# Antibody variants against L-rhamnose mutarotase

Target, L-rhamnose mutarotase: MQRVCFLLKVRRDRIAEYRERHAAVWPEMCEALSATGWHNYSLFLRDDGLLVGYLETEDFAAARSGMEATEVNARWQAEMGPLFESLDGDRPDEAMKPLTEVFHLA

Starting Fv, heavy (HC) and light (LC) chains each numbered sequentially: VH: EVQLVQSGAEVKKPGASVKVSCKASGYTFGHDSFHWVRQAPGQGLEWIGGIYPKFGRIVYRRKFQGRVTMTADTSTSTVYMELSSLRSEDTAVYYCARWLLKTHKLVWGQGTLVTVSS VL: DVQVTQSPSSLSASVGDRVTITCRSSQSIFNLFSVTTFSWYLHKPGKAPQLLIYELSNRASGVPDRFSGSGSGTDFTLTISSLQPEDFATYYCMQQSYQRLTFGQGTKVEIK

Structure prediction before any mutation:
């Protein structure tokens, strides 16, 4: 089991919409996340739009690939994409880059 | 080391179909995808489509939608591409390529020459 | 569909020359779960394409350090710092995104 933590950035002027949409995430989206190996998945949002994601998974590359392959994700990303902005410059190959785990207490 | 071995050269008449195979020796299908890429004489590399055997996901380039069918046989570790309604401009070398999900690299087969002539 | 425009389509150069090839992607579709990656391939007649650069700037195993890749946004560059006799070939950039591959049109590097 791999623990994964990543950062994203929600546009400051779109934070309220981001919260509203995540109060009722589509059931089909939740089912796809579970079926593709996303466990204990939480998103934490700071007042300035910094978004912290945490999950547990067997294989993060496979879990991402599984979600990418679903039709529900294509619909979800079309709606959610406009709410995000770049965090660490314009590096197109670095969405959801895992942070280094430096401590864990079981 | 995984190798991709493709079926041999084919000569076809216009209007026929061709089915090319690609065996991934030493590989049990995992999360990698398999792609077909062709090169017509004097032309560049052209992606035709790809298949994710693990998820049953298949993606075709729009130009080929309706003429191409890709399949995978997990018991033999073999992927297939069938192209129908062949035209002379379909004459090309067809490559099978495995996309390594974790390292973001393509591993290529040796290529299969398909010649369409009347 | 994403389009990748590669330039130049051909060039003539001498051994020892510095060569620069560029690609521009039309756009990336945002998807939190996918990774858009860029790579460069060398292709010689009668052989399968050979990987040079993956993930924008990483040299593949066995690729000499005269090859380098760079880029930002939608613009990507392959540089050969000092051209060698074995480097005369056709070069392709490739973008992978959303389970799709997109190749540039190719750059034929010929001996002057």
């Amino acid at each position: 089991m791999q623990r994964v933590c990543f950062l994203l950035k929600v546009r400051r002027d779109r934070i309220a919409e981001y919260r509203e949409r995540h109060a009722a995430v589509w059931p089909e989206m939740c089912e796809a996340l579970s079926a593709t190996g996303w466990h204990n998945y939480s998103l934490f949002l700071r007042d300035d739009g910094l978004l912290v994601g945490y999950l547990e998974t067997e294989d993060f590359a496979a879990a991402r690939s599984g979600m990418e392959a679903t039709e529900v994700n294509a619909r979800w990303q079309a709606e959610m994409g406009p709410l995000f902005e770049s965090l660490d410059g314009d590096r197109p190959d670095e969405a959801m880059k895992p942070l280094t785990e430096v401590f864990h207490l079981a | 080391e995984v190798q991709l071995v493709q079926s041999g050269a084919e000569v076809k008449k216009p209007g026929a179909s061709v089915k090319v195979s690609c065996k991934a020796s030493g590989y049990t299908f995992g999360h990698d995808s398999f792609h077909w890429v062709r090169q017509a004489p004097g032309q560049g590399l052209e992606w035709i489509g790809g298949i994710y055997p693990k998820f049953g996901r298949i993606v075709y380039r729009r130009k080929f939608q309706g003429r191409v069918t890709m399949t995978a046989d997990t018991s033999t570790s073999t992927v297939y591409m069938e192209l129908s309604s062949l035209r002379s401009e379909d004459t090309a070398v067809y490559y099978c390529a495995r996309w390594l999900l974790k390292t973001h690299k393509l591993v290529w087969g040796q290529g299969t020459l398909v010649t369409v002539s009347s | 569909d994403v389009q990748v425009t590669q330039s130049p389509s051909s060039l003539s150069a001498s051994v020892g020359d510095r060569v620069t090839i560029t690609c521009r992607s039309s756009q990336s579709i945002f998807n939190l779960f996918s990774v858009t990656t860029f790579s460069w391939y060398l292709h010689k007649p009668g052989k399968a394409p050979q990987l040079l650069i993956y993930e924008l700037s990483n040299r593949a195993s066995g690729v000499p350090d005269r090859f380098s890749g760079s880029g930002s946004g939608t613009d990507f560059t392959l540089t050969i710092s000092s051209l060698q006799p074995e480097d005369f070939a056709t070069y392709y950039c490739m973008q992978q995104s959303y389970q799709r591959l997109t190749f540039g049109q190719g750059t034929k590097v010929e001996i002057k």

All structures and binding effects here were computed, not measured, and may be mistaken.

## 1. HC F55->Y and LC Y98->S

Pairing HC F55->Y with LC Y98->S was predicted to stabilize the complex, and both entered the baseline. In CDR-H2, the tyrosine still lay against target S65, G66 and A69, while adding a hydrogen bond to the backbone of target A62. LC position 98, in CDR-L3, only grazed target E68 either way. The added hydroxyl was a plausible source of the gain, though it was not tested alone.

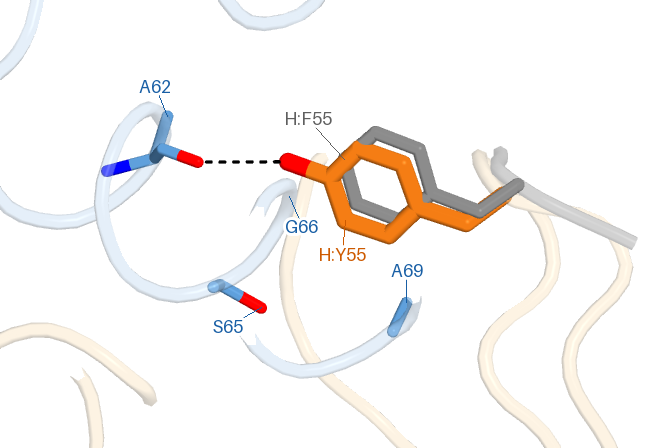
HC F55->Y beside target A62, S65, G66 and A69, with the old side chain gray, the new one orange and the target blue. Only one of the repeated predictions is pictured each time, with dashes for its possible hydrogen bonds; some don't hold up in repeat predictions, and the text doesn't count them.

## 2. HC L101->E and LC L32->N

With HC L101->E and LC L32->N, the modelled interface deteriorated sharply, so the baseline stood. HC L101, in CDR-H3, had rested on target A61 and S65, and LC L32, in CDR-L1, on target L8, Q77, F84 and M96. The mutant could not be placed reliably. Burying either polar group probably carried a desolvation cost.

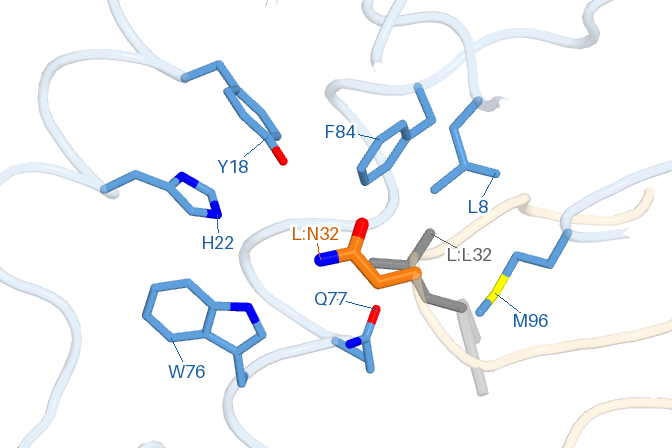
LC L32->N among target L8, Q77, F84 and M96.

## 3. LC Q99->L

LC Q99->L was expected to reduce affinity and was dropped. This CDR-L3 glutamine had leaned on target E68. No dependable binding geometry emerged for leucine, but a hydrocarbon would presumably be a poorer neighbor for that carboxylate than an amide.

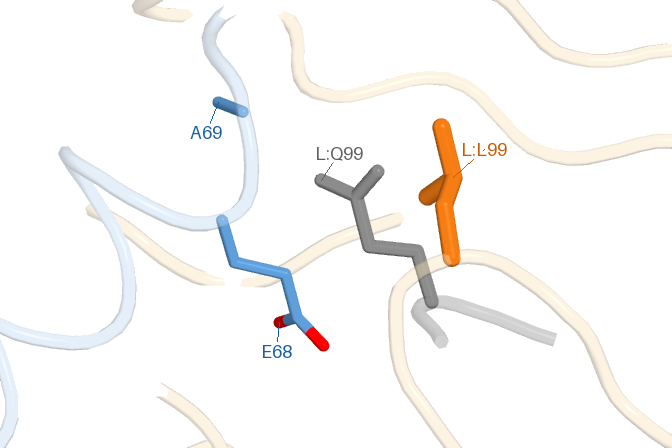
LC Q99->L near target E68 and A69.

## 4. LC S98->R

Predicted affinity hardly moved with LC S98->R, and serine stayed. Both side chains merely brushed target E68, with no salt bridge from arginine. A positive charge in the general vicinity was apparently not enough.

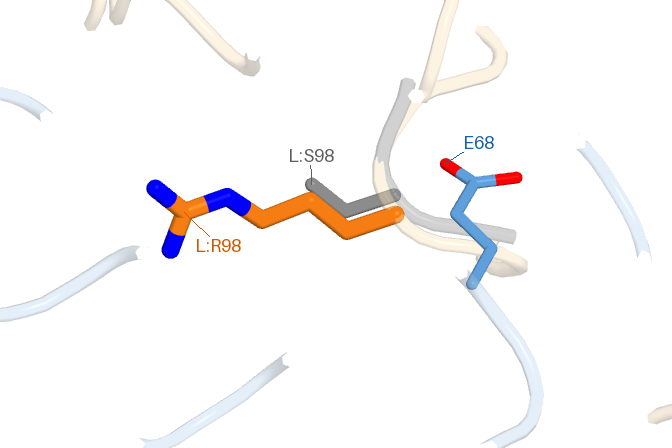
LC S98->R and target E68.

## 5. LC F30->H and F33->Y

The modelled interaction became much weaker with LC F30->H and F33->Y, and neither was kept. In CDR-L1, F30 had covered target G81 and F84, while LC F33 sat in a largely hydrophobic pocket including target M29, L33, W38, M67 and M96. The mutant's position was uncertain. Both substitutions added polarity where a plain phenyl ring probably fitted better, but their effects could not be separated.

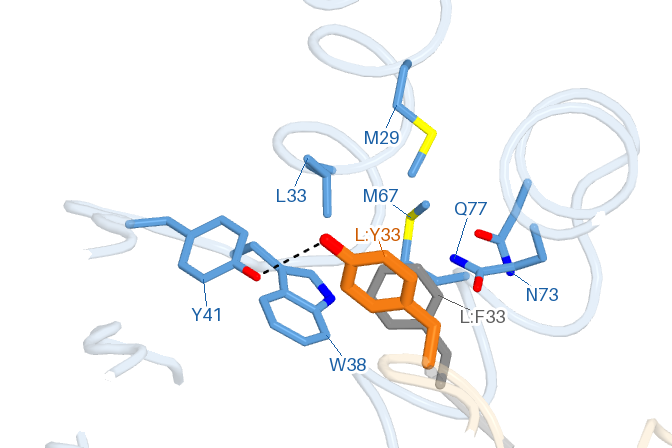
LC F33->Y among target M29, L33, W38, Y41 and M67.

## 6. LC L32->V and V35->Q

LC L32->V with V35->Q left predicted stability about level, and the baseline was unchanged. The shorter LC V32 lost packing against target Q77 and F84 but retained L8, M96 and its backbone hydrogen bond to Q77. Further along CDR-L1, position 35 exchanged target D93 for R64. A smaller aliphatic residue thus seemed tolerable at LC position 32, at least in this pairing.

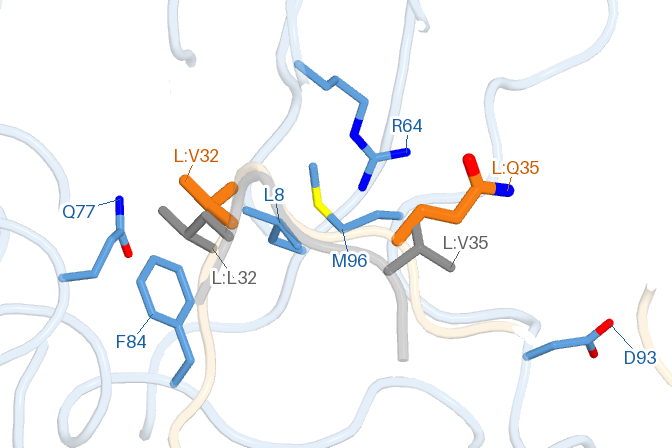
LC L32->V and V35->Q with target L8, R64, Q77, F84, D93 and M96.

## 7. LC N31->S and Q96->K

Together, LC N31->S and Q96->K were expected to enhance affinity greatly, and the mutant became the baseline. In CDR-L3, Q96 had lacked a consistent target partner, whereas lysine formed a salt bridge with target E68. In CDR-L1, serine gave up the asparagine's hydrogen bond to target N73 and only skimmed Q77 and A95.

The surroundings adjusted too. HC Y52 gained packing and a hydrogen bond with target E68, and the HC H31 backbone bonded to target S65. Meanwhile, LC S34 lost its bond to target E68, and LC F33 its contact with target Q77. Charge pairing seemed the likeliest benefit, although this mutant did not isolate it.

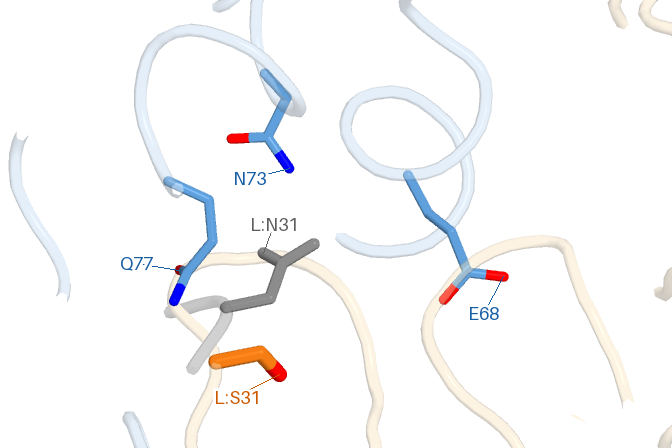
LC N31->S with target E68, N73 and Q77.

## 8. LC F30->L and K96->I

Combining LC F30->L and K96->I was predicted to destabilize the complex severely, so both were discarded. LC L30 still touched target F84 but traded A95 for E85. Isoleucine removed the salt bridge to target E68, and the HC Y52 contacts with that glutamate vanished, as did the HC H31 bond to target S65. These interactions may have depended on the lysine, though losing the LC F30 ring could also have mattered.

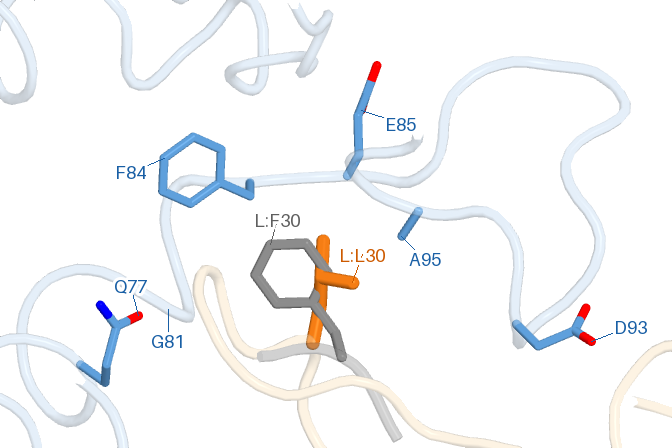
LC F30->L near target G81, F84, E85 and A95.

## 9. HC Y52->R and LC Q99->L

HC Y52->R plus LC Q99->L made the modelled interaction far weaker, and the baseline held. HC Y52, in CDR-H2, had hydrogen-bonded to target E68 and lain over E68 and A69, while LC Q99 bonded to the same glutamate's backbone. No trustworthy arrangement was found for the mutant. The leucine had already been unfavorable alone, so arginine's share remained unknown.

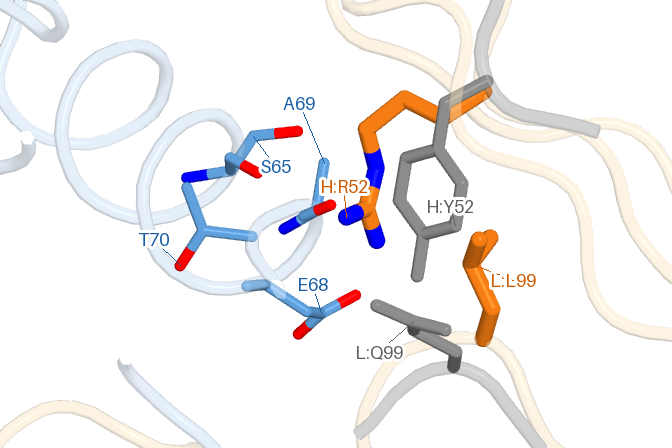
HC Y52->R and LC Q99->L, superimposed on the earlier design's pose, near target S65, E68, A69 and T70.

## 10. HC H31->A and LC L56->M

Expected affinity was essentially unchanged by HC H31->A and LC L56->M, which were not adopted. In CDR-H1, alanine preserved the contact with target A62 and the backbone hydrogen bond to S65, suggesting that the imidazole was dispensable. In CDR-L2, leucine had rested on target P92, whereas methionine scarcely reached D93, at little apparent cost.

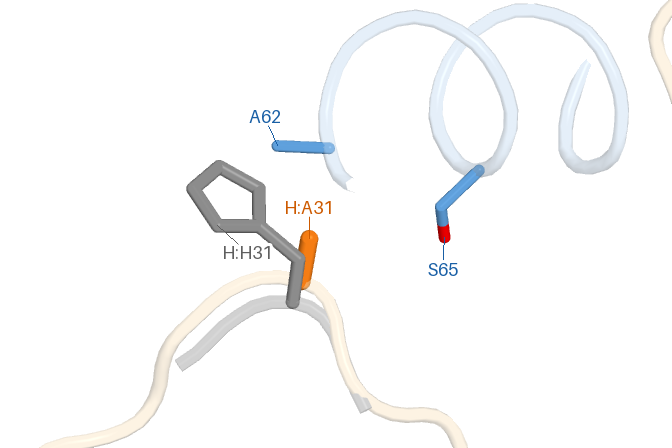
HC H31->A beside target A62 and S65.

## 11. LC L32->R and F33->V

A large reduction in affinity was expected from LC L32->R and F33->V, and neither was retained. LC L32 had nestled against target Q77, F84 and M96, and the pocket around LC F33 now also included target Y41 and W76. The mutant had no well-defined binding mode. Arginine probably brought charge into greasy surroundings, while valine was likely too small to fill the ring's space.

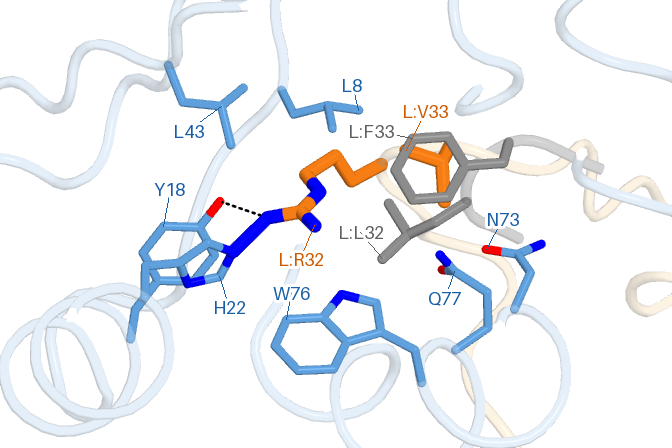
LC L32->R and F33->V with target L8, Y18, H22, L43, N73, W76 and Q77.

## 12. HC L101->A

The modelled interface improved with HC L101->A, which joined the baseline. Leucine had pressed against the helical target residues A61 and S65, and alanine made only glancing contact with them. Relief of crowding was conceivable, but the contacts did not explain the gain.

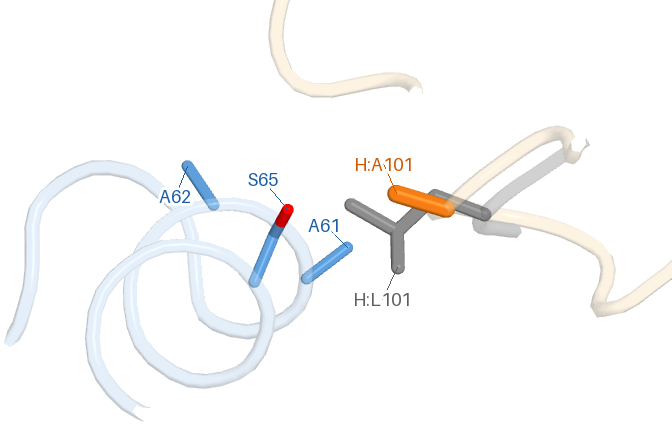
HC L101->A facing target A61, A62 and S65.

## 13. LC E55->W

LC E55->W was predicted to destabilize the complex and was set aside. The CDR-L2 glutamate had hardly engaged target loop residues R91 and D93. Tryptophan lay against D93, hydrogen-bonded to its backbone, and bonded through its own backbone to R91. These richer contacts did not account for the loss, which may have reflected the cost of accommodating a bulky indole.

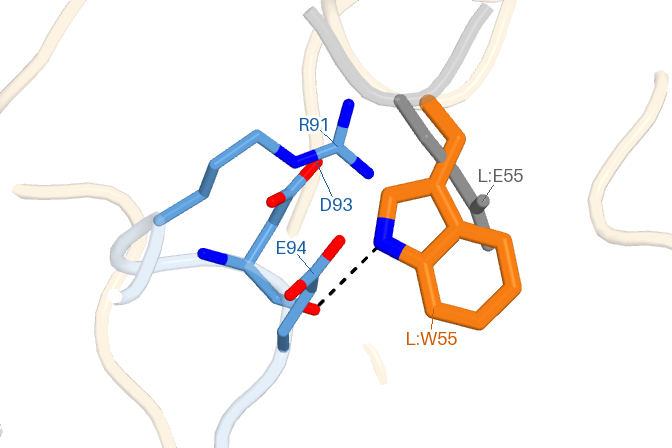
LC E55->W beside target R91, D93 and E94.

## 14. HC R57->W and LC I29->H

On introducing HC R57->W and LC I29->H, the modelled interface deteriorated greatly, leaving the baseline in place. HC R57, in CDR-H2, had touched target A69, and LC I29, in CDR-L1, had sat against target P92 and D93. The mutant could not be positioned with confidence. Extra bulk by the helix or extra polarity by the loop could have been responsible.

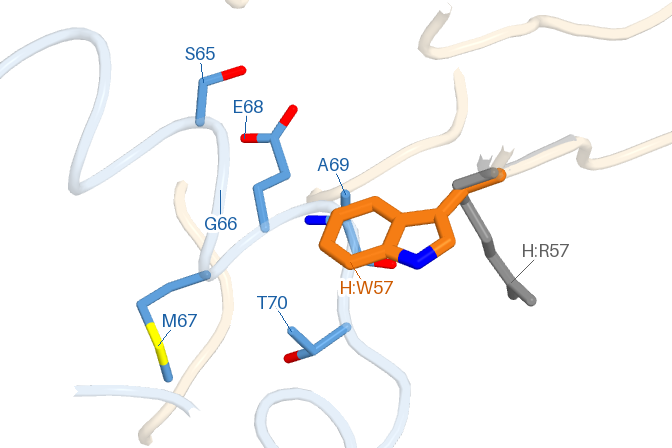
HC R57->W, superimposed on the earlier design's pose, alongside target S65 through T70.

## 15. LC K96->H

LC K96->H left the modelled interaction much weaker, so lysine remained. The salt bridge to target E68 dwindled to a marginal contact, and LC V35 lost its backbone hydrogen bond to that glutamate. New contacts from HC Y55 to the target G66 backbone and from LC L32 to target L8 did not compensate. This single substitution isolated the lysine's value, with histidine probably too short and too rarely charged to replace it.

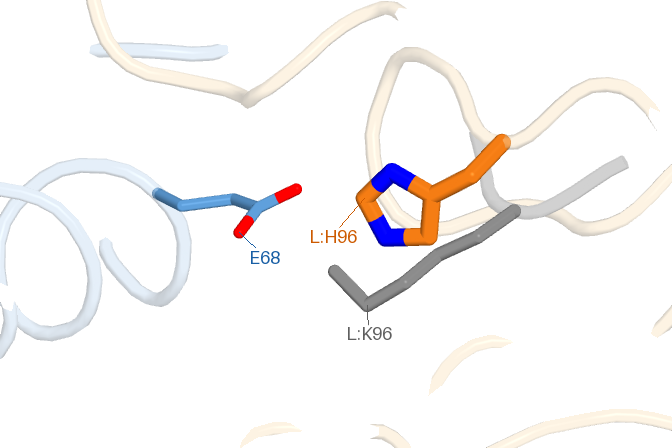
LC K96->H and target E68.

## The best design and what the predictions favored

Mutant 12 was the best overall, with predicted binding far stronger than at the start and a confidently modelled interface. It carried HC F55->Y and L101->A, plus LC N31->S, Q96->K and Y98->S.

Its sequence: VH: EVQLVQSGAEVKKPGASVKVSCKASGYTFGHDSFHWVRQAPGQGLEWIGGIYPKYGRIVYRRKFQGRVTMTADTSTSTVYMELSSLRSEDTAVYYCARWLAKTHKLVWGQGTLVTVSS VL: DVQVTQSPSSLSASVGDRVTITCRSSQSIFSLFSVTTFSWYLHKPGKAPQLLIYELSNRASGVPDRFSGSGSGTDFTLTISSLQPEDFATYYCMQKSSQRLTFGQGTKVEIK

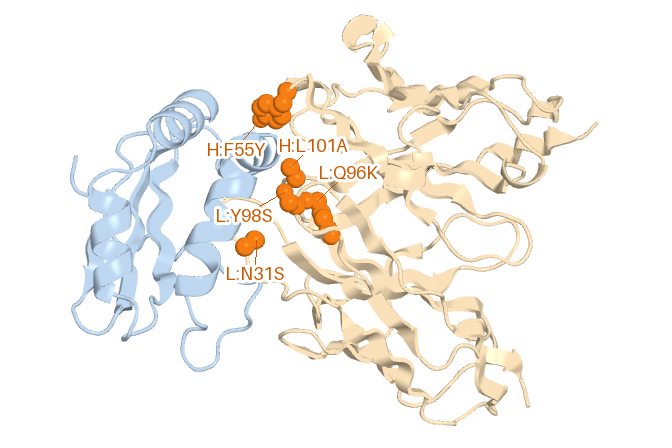
The final complex, with the target pale blue, the binder pale orange and side chains differing from the start as orange spheres.

The predictions favored a hydrophobic CDR-L1, with LC F33 in the pocket around target M29, W38 and M67, an aliphatic residue at LC position 32, and nonpolar LC I29 and F30 alongside. This evidence came from paired substitutions, so the individual preferences remained tentative.

Target E68 was best served by a long, positively charged partner, LC K96, with hydrogen bonds from HC Y52 and LC Q99. Along the same helix, the preferred design had a hydroxyl-bearing ring at HC position 55 and a small side chain at HC position 101.

The predictions argued against adding polarity to the hydrophobic CDR-L1 contacts, stripping target E68 of its charged and polar partners, or placing tryptophan at LC position 55.